Interviewer: The target is the pyocin activator protein PrtN from Rhodobacterales: MDTTELLLKHYGFRPYIPLAEAGSLWGHTEKTMKDKIDSGEIRLPYFTSDGKQKSVKLVRVANIATILDQRSAEADREFAKLWS

The starting binder is a nanobody, numbered sequentially along its chain: QVQLQESGGGLVQAGGSLRLSCAVSGITFSKSVFYWYRQAPGKQRELVAIITRSGSTLYADSAKGRFTISRDNTKNTVYLQMDNLKPEDTAVYYCNAEVDYDGYWGQGTQVTVSS

This is the structural model for those sequences.
């Protein structure tokens, strides 16, 4: 099972989720997530819904999966340096 | 330039089958997640099927048991096999790809199921 499949099952078959909901993976509010994305600290592009009165910021679950896989691989490499 | 070109739509009688294709160029096919969506007149676009980079598949409840999404990495093509079609499956079907933090849409192909 790949990370994209795992996250899609976790989020209930939604390829796009609100930025506020995604923020829980970082322990961040929507505002903190937005600020860190805008500054370049977190590479997680967001966009808004089309044709609605209220602008909800959305992110792609596949992008979250990519970030998690990259961070996990980095952690594995750093661990290997310390213990090998 | 990224291109997603759907084909294989048409008119079919209820109970029939169609196979949709999505030919993909301009992106790294093997690293992409692919989606099929559909939109009936006057309705919101809805997700039908997903195939992940590793080939895992997920389906909407309305598609389970009747539709099969697949990918051919050698032809850079995604398929949606639709069996036991019903009039309520009538819609424009769209291919959607996500890769490298970007998303891309095809123009859609019409599927019409007559009773």
């Amino acid at each position: 099972m790949d990370t994209t499949e795992l996250l899609l099952k976790h989020y209930g078959f939604r390829p796009y989720i609100p930025l506020a909901e995604a923020g829980s993976l970082w322990g961040h509010t929507e505002k903190t997530m937005k600020d860190k994305i805008d500054s370049g600290e977190i590479r997680l592009p967001y966009f808004t819904s089309d044709g609605k009165q209220k602008s909800v910021k959305l992110v792609r679950v596949a992008n979250i999966a990519t970030i998690l896989d990259q961070r996990s691989a980095e952690a594995d490499r750093e661990f290997a340096k310390l213990w090998s | 330039q990224v291109q997603l070109q759907e084909s294989g739509g048409g008119l079919v009688q209820a109970g029939g089958s169609l196979r949709l294709s999505c030919a993909v160029s301009g992106i790294t096919f093997s690293k992409s997640v692919f989606y099929w969506y559909r939109q009936a007149p006057g309705k919101q676009r809805e997700l039908v099927a997903i195939i992940t980079r590793s080939g895992s598949t997920l389906y909407a409840d309305s598609a389970k048991g009747r539709f099969t999404i697949s990918r051919d990495n050698t032809k850079n093509t995604v398929y949606l096999q639709m069996d036991n079609l019903k009039p309520e499956d009538t819609a424009v079907y769209y291919c959607n790809a996500e890769v490298d933090y970007d998303g891309y849409w095809g123009q859609g192909t019409q599927v019409t199921v007559s009773s």

Where do they meet?

Designer: The site includes target helix residues T4, E5, L8, K9, N63, T66 and I67, strand residue R60, and loop residues D2, F13, P15, R43 and P45. All structures and binding effects here are computed, and none has been tested experimentally.

Interviewer: With the starting nanobody as the reference, what does T52K+L58E+D100E do?

Designer: In CDR2, T52 hydrogen-bonds to target D2, and L58 rests against target E5, K9 and F13. D100 in CDR3 grazes target R43. Predicted binding is far weaker, with no reliable pose. Lysine may crowd its site, and glutamate probably suits the aromatic F13 poorly.

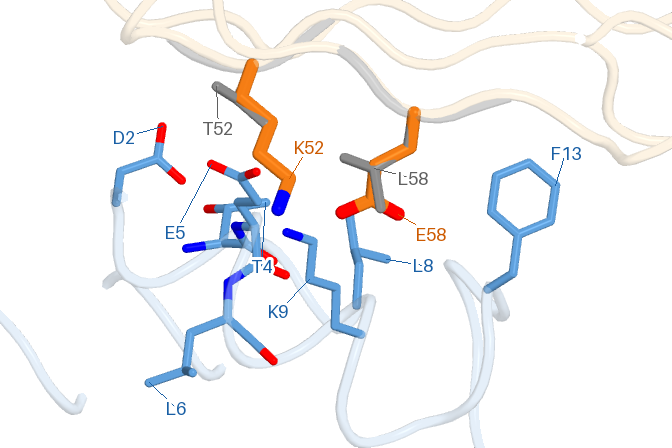
T52K and L58E are overlaid on the reference pose near target D2, E5 and F13, with old side chains gray, new ones orange and target residues blue. These views use one predicted model apiece and draw its polar contacts as dashes; the text goes by what most predictions agree on, which may be fewer bonds.

Interviewer: And V33T+L58F+E98Y?

Designer: Besides L58, this changes V33 in CDR1, which touches target T4, and E98 in CDR3, which forms a salt bridge with target R60. The design is predicted to bind much worse and has no dependable placement. Tyrosine cannot keep that charge pair, though any of the three mutations could be responsible.

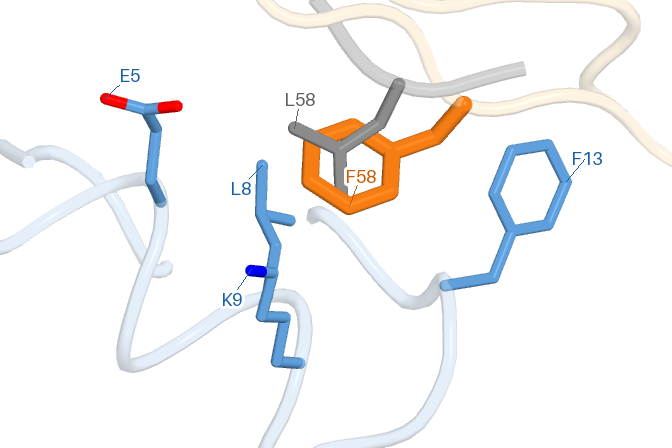
L58F is shown with target E5, L8, K9 and F13.

Interviewer: What about I50L+D102Q+G103Q?

Designer: I50 in CDR2 lies against target L8 and F13, while D102 and G103 in CDR3 only brush target R60. The combination is predicted to be very damaging, leaving the pose uncertain. Leucine branches differently from isoleucine and may fit that hydrophobic patch less well.

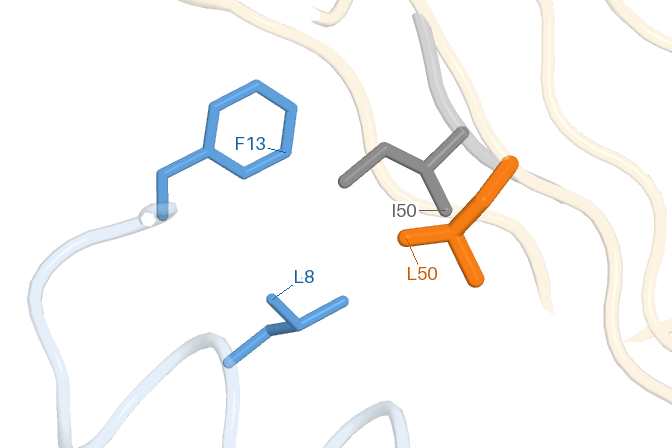
I50L appears beside target L8 and F13.

Interviewer: How does Y35L+L58I+Y101N fare?

Designer: Along with L58, it replaces Y35, which touches target P15, and Y101 in CDR3, which lies against target R43, P45, N63, T66 and I67. By the model, it is far less likely to bind. No clear pose emerges, perhaps because asparagine cannot cover the ring's broad footprint.

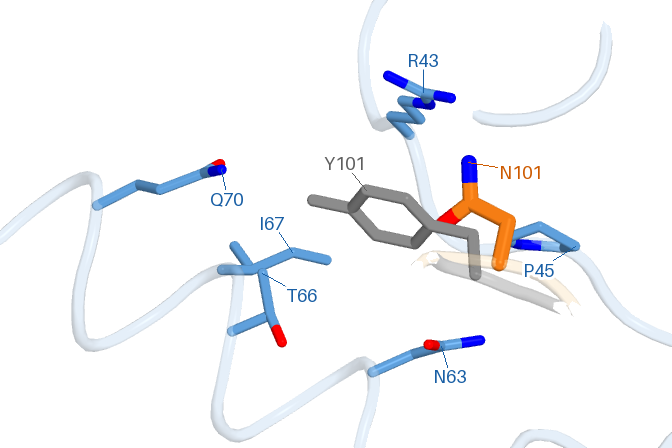
Y101N is overlaid on the reference pose among target R43, P45, N63, T66 and I67.

Interviewer: And Y35F+Y59Q+D100E+G103Y?

Designer: Y35 meets target P15, while Y59, D100 and G103 skim target F13, R43 and R60, respectively. These mutations are predicted to impair binding severely, with no settled pose. Such modest starting contacts don't explain the loss.

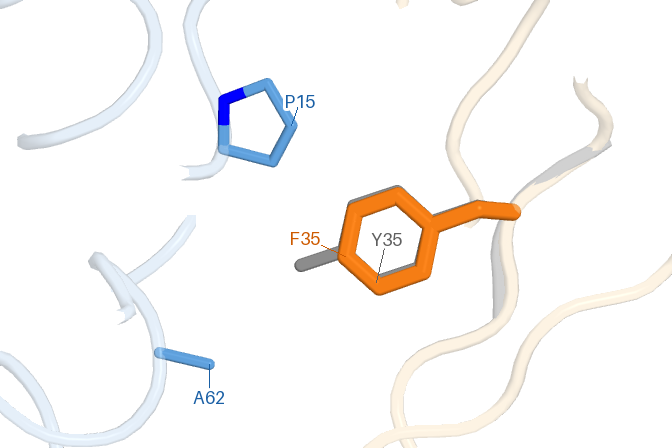
Y35F is drawn with target P15 and A62.

Interviewer: What happens with V33I+Y35D+Y101F+G103D?

Designer: The old residues meet target T4, P15, the patch around P45, and the fringe of R60, respectively. The set is predicted to be tolerated, with binding about unchanged, so the reference stays. I33 still touches target T4, D35 has no steady contact, and F101 keeps target P45, N63 and T66. D103 gains a salt bridge to target R60, which may offset the lost contacts, including some in CDR2.

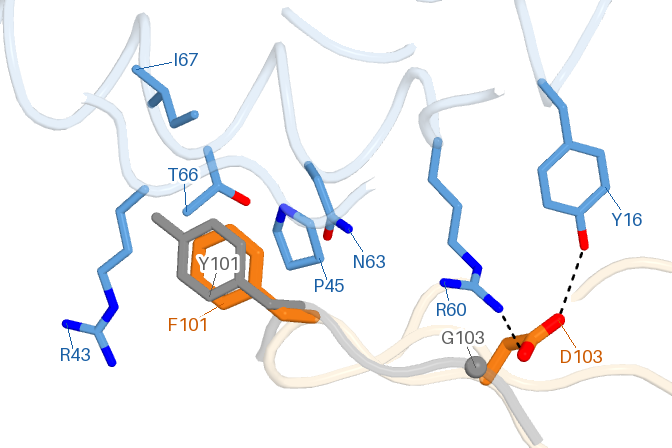
Y101F and G103D are shown with target P45, R60, N63 and T66.

Interviewer: What of Y35L+T52R+S54H+Y101N?

Designer: T52 and S54 both hydrogen-bond to target D2, while Y35 and Y101 cover target P15 and the P45 patch. Predicted binding drops sharply, and the pose is unresolved. Arginine could pair with aspartate in principle, but bulk near target D2 and loss of the ring at binder position 101 may outweigh that.

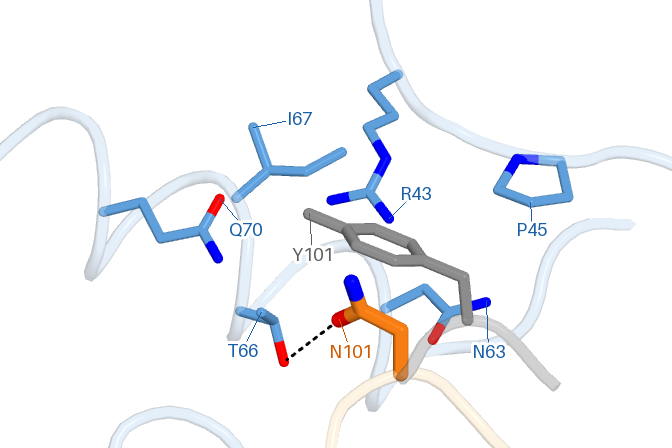
Y101N appears with target R43, P45, N63, T66 and I67.

Interviewer: And I50L+S54N+L58A+Y101W?

Designer: I50 and L58 share target F13, S54 bonds to target D2, and Y101 covers the P45 patch. This design is much less likely to bind, by the model, which cannot place it reliably. Alanine removes hydrophobic surface, and tryptophan may be too large.

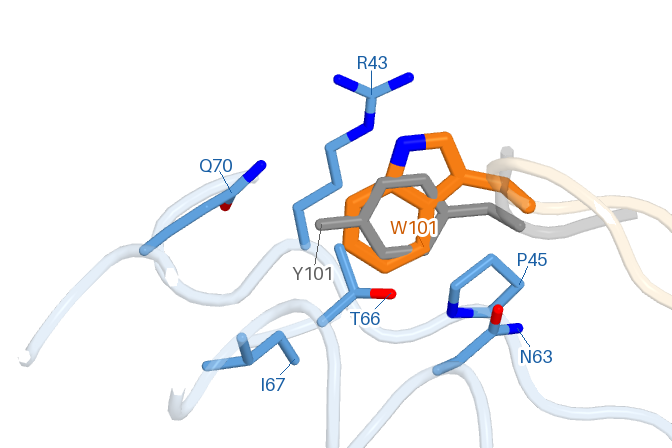
Y101W is shown among target R43, P45, N63, T66 and I67.

Interviewer: How about V33K+Y35L+Y59I?

Designer: V33 touches target T4, Y35 touches target P15, and Y59 grazes target F13. The design is predicted to bind far worse, without a trustworthy pose. A long, charged lysine may not fit where valine and isoleucine do.

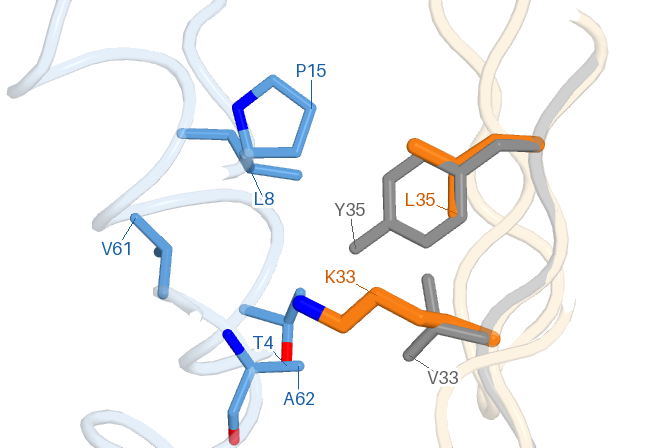
V33K and Y35L are overlaid on the reference pose near target T4, L8 and P15.

Interviewer: What does E98N+V99A+Y101F+G103E do?

Designer: All four lie in CDR3. E98 pairs with target R60, V99 has no steady contact, Y101 covers the P45 patch, and G103 brushes target R60. This design is predicted to bind better and becomes the reference.

N98 hydrogen-bonds to target R60 and N63 and touches A62, while A99 stays clear of the target. F101 keeps the whole patch and adds a backbone hydrogen bond to target R60. E103 takes over the salt bridge to R60 and hydrogen-bonds to target Y16. Moving the charge along the loop plausibly permits a richer polar network, though no mutation is isolated.

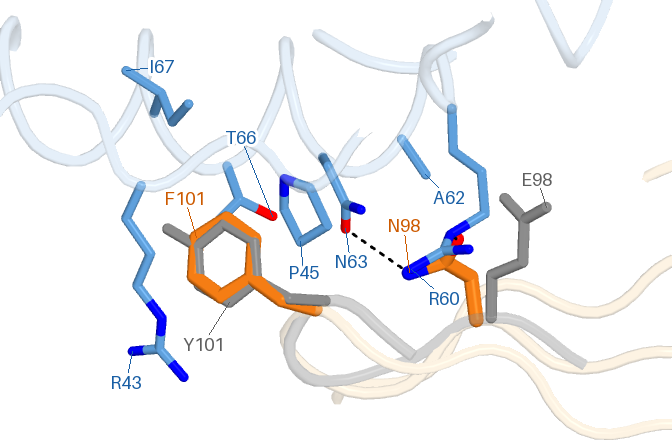
Y101F and E98N are drawn with target R43, P45, R60, A62 and N63.

Interviewer: From that reference, what about S54L+S56L+N98Q?

Designer: S54 hydrogen-bonds to target D2, S56 to target E5, and N98 to target R60 and N63. The changes are predicted to be highly damaging, and no firm pose remains. Leucine side chains cannot bond to those acids, and glutamine may overreach asparagine's partners.

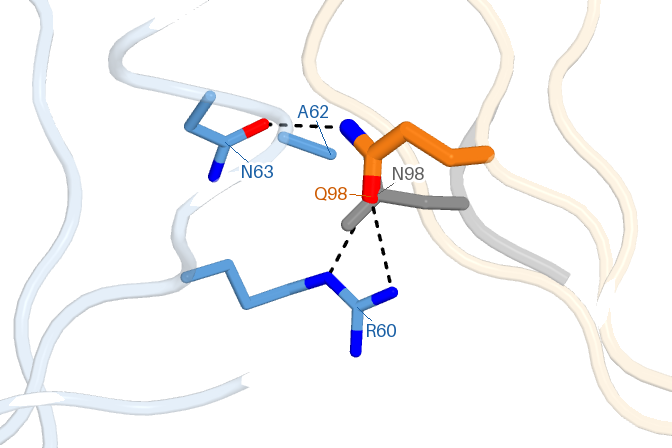
N98Q is shown beside target R60, A62 and N63.

Interviewer: And T52Q+L58P+N98Y?

Designer: T52 bonds to target D2, L58 lies against target E5, K9 and F13, and N98 links target R60 and N63. Predicted binding is much weaker, with the placement in doubt. Proline may distort the binder's strand, and the other two add bulk at close contacts.

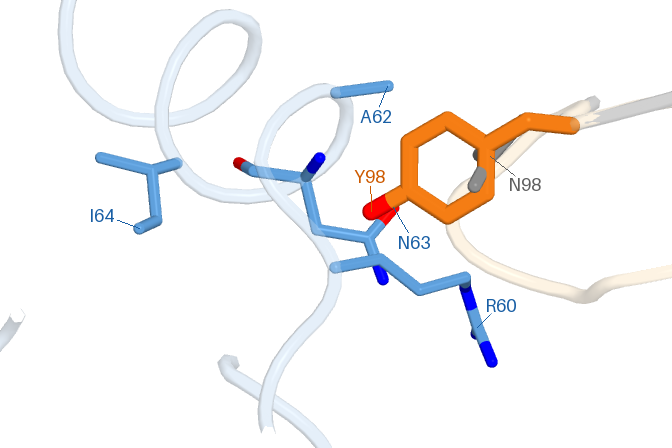
N98Y is overlaid on the reference pose near target R60, A62 and N63.

Interviewer: How does S56G+Y59N+F101L+D102Y do?

Designer: S56 bonds to target E5 and F101 covers the P45 patch, while Y59 and D102 skim target F13 and R60. The design is predicted to bind worse. G56 loses the hydrogen bond, and L101 gains a backbone bond to target N63 but no longer reaches T66 or I67. Binder E103 also loses its salt bridge. Together these losses probably explain the decline.

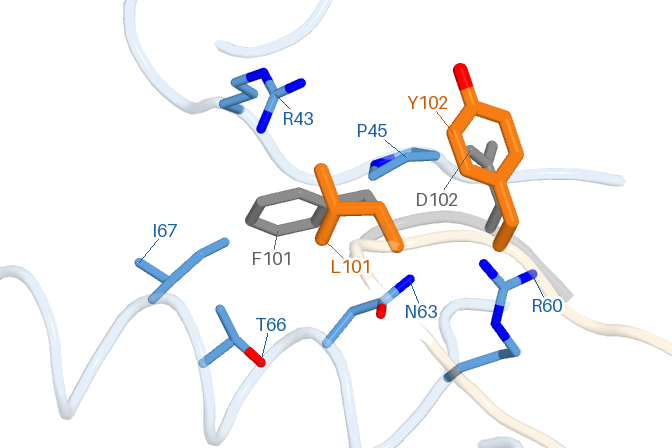
F101L and D102Y appear with target R43, P45, R60, N63, T66 and I67.

Interviewer: What about Y35L+T52Y+E103D?

Designer: Y35 starts out beside target P15, T52 bonds to target D2, and E103 engages target Y16 and R60. The set is predicted to impair binding greatly, yielding no convincing pose. Aspartate at 103 reaches target R60 in an earlier design, so crowding by Y52 is a likelier cause, though Y35L is also suspect.

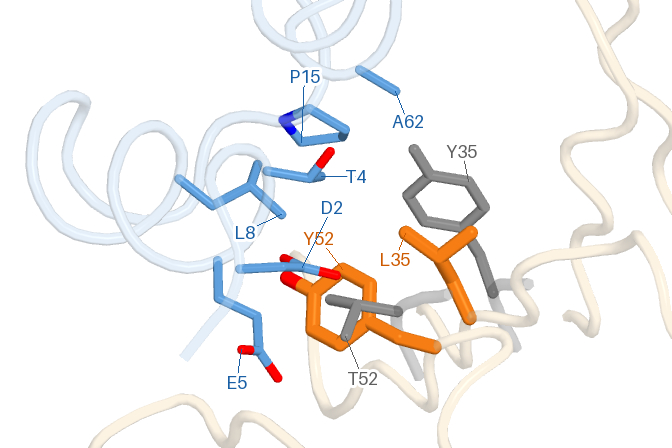
T52Y and Y35L are shown with target D2, T4, E5 and P15.

Interviewer: And Y35L+R53W+L58F+D100G?

Designer: Besides changing Y35 and L58, this replaces R53, which hydrogen-bonds to target T66, and D100, which now forms a salt bridge with target R43. By the model, binding is far less likely and the pose indefinite. Removing two polar links while enlarging residue 58 may be too much.

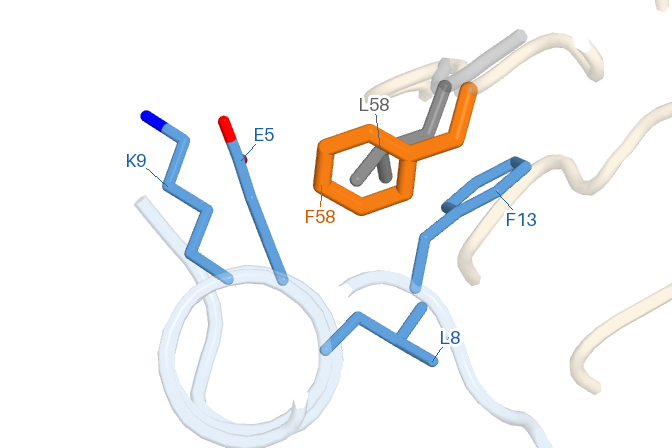
L58F is drawn against target E5, L8, K9 and F13.

Interviewer: What happens with T28I+S54G+D102L?

Designer: T28 in CDR1 has no steady contact, S54 hydrogen-bonds to target D2, and D102 grazes target R60. The combination is predicted to be advantageous and becomes the reference. I28 remains off the target, G54 only brushes D2, and L102 still skims R60. Binder F101 gains a backbone hydrogen bond to target N63. Glycine may ease the CDR2 turn, but the contacts don't clearly explain the gain.

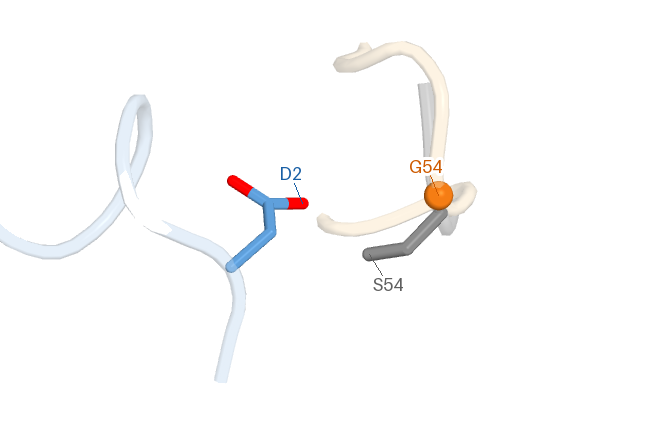
S54G is shown next to target D2.

Interviewer: Which design is best overall?

Designer: That last one, which carries T28I+S54G+E98N+V99A+Y101F+D102L+G103E. It has a confidently modeled interface and is predicted to bind far better than the start.

Its sequence is: QVQLQESGGGLVQAGGSLRLSCAVSGIIFSKSVFYWYRQAPGKQRELVAIITRGGSTLYADSAKGRFTISRDNTKNTVYLQMDNLKPEDTAVYYCNANADFLEYWGQGTQVTVSS

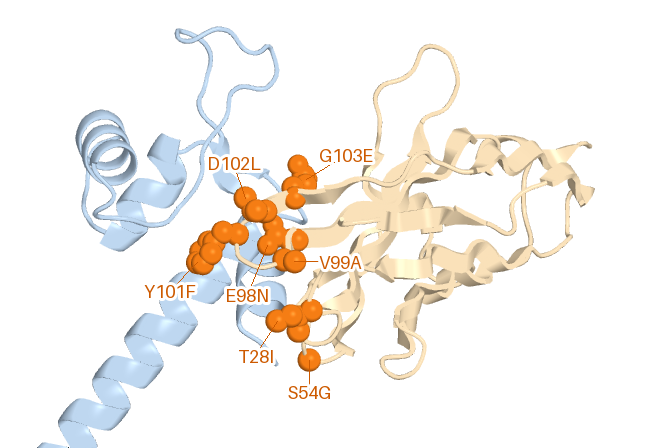
The final complex has the target in pale blue, the binder in pale orange and the side chains that differ from the start as orange spheres.

Interviewer: So what does this target want from a binder?

Designer: The predictions favor hydrophobic binder residues L47, I50, L58 and A60 around target F13, and a phenylalanine at 101 across the R43, P45, N63, T66 and I67 patch. Target D2 and E5 suit small hydroxyl side chains, the binder's T52 and S56. Target R60 suits a short amide at 98 together with glutamate at 103. Binder D100 and R53 add charge pairs with target R43 and D69.

They argue against enlarging binder residues 52 or 54, replacing I50 or L58, lengthening N98, or putting asparagine, leucine or tryptophan at 101. Leucine at 35 also appears only in designs predicted to bind far worse. Because mutations always come in groups, these preferences are inferences about each position.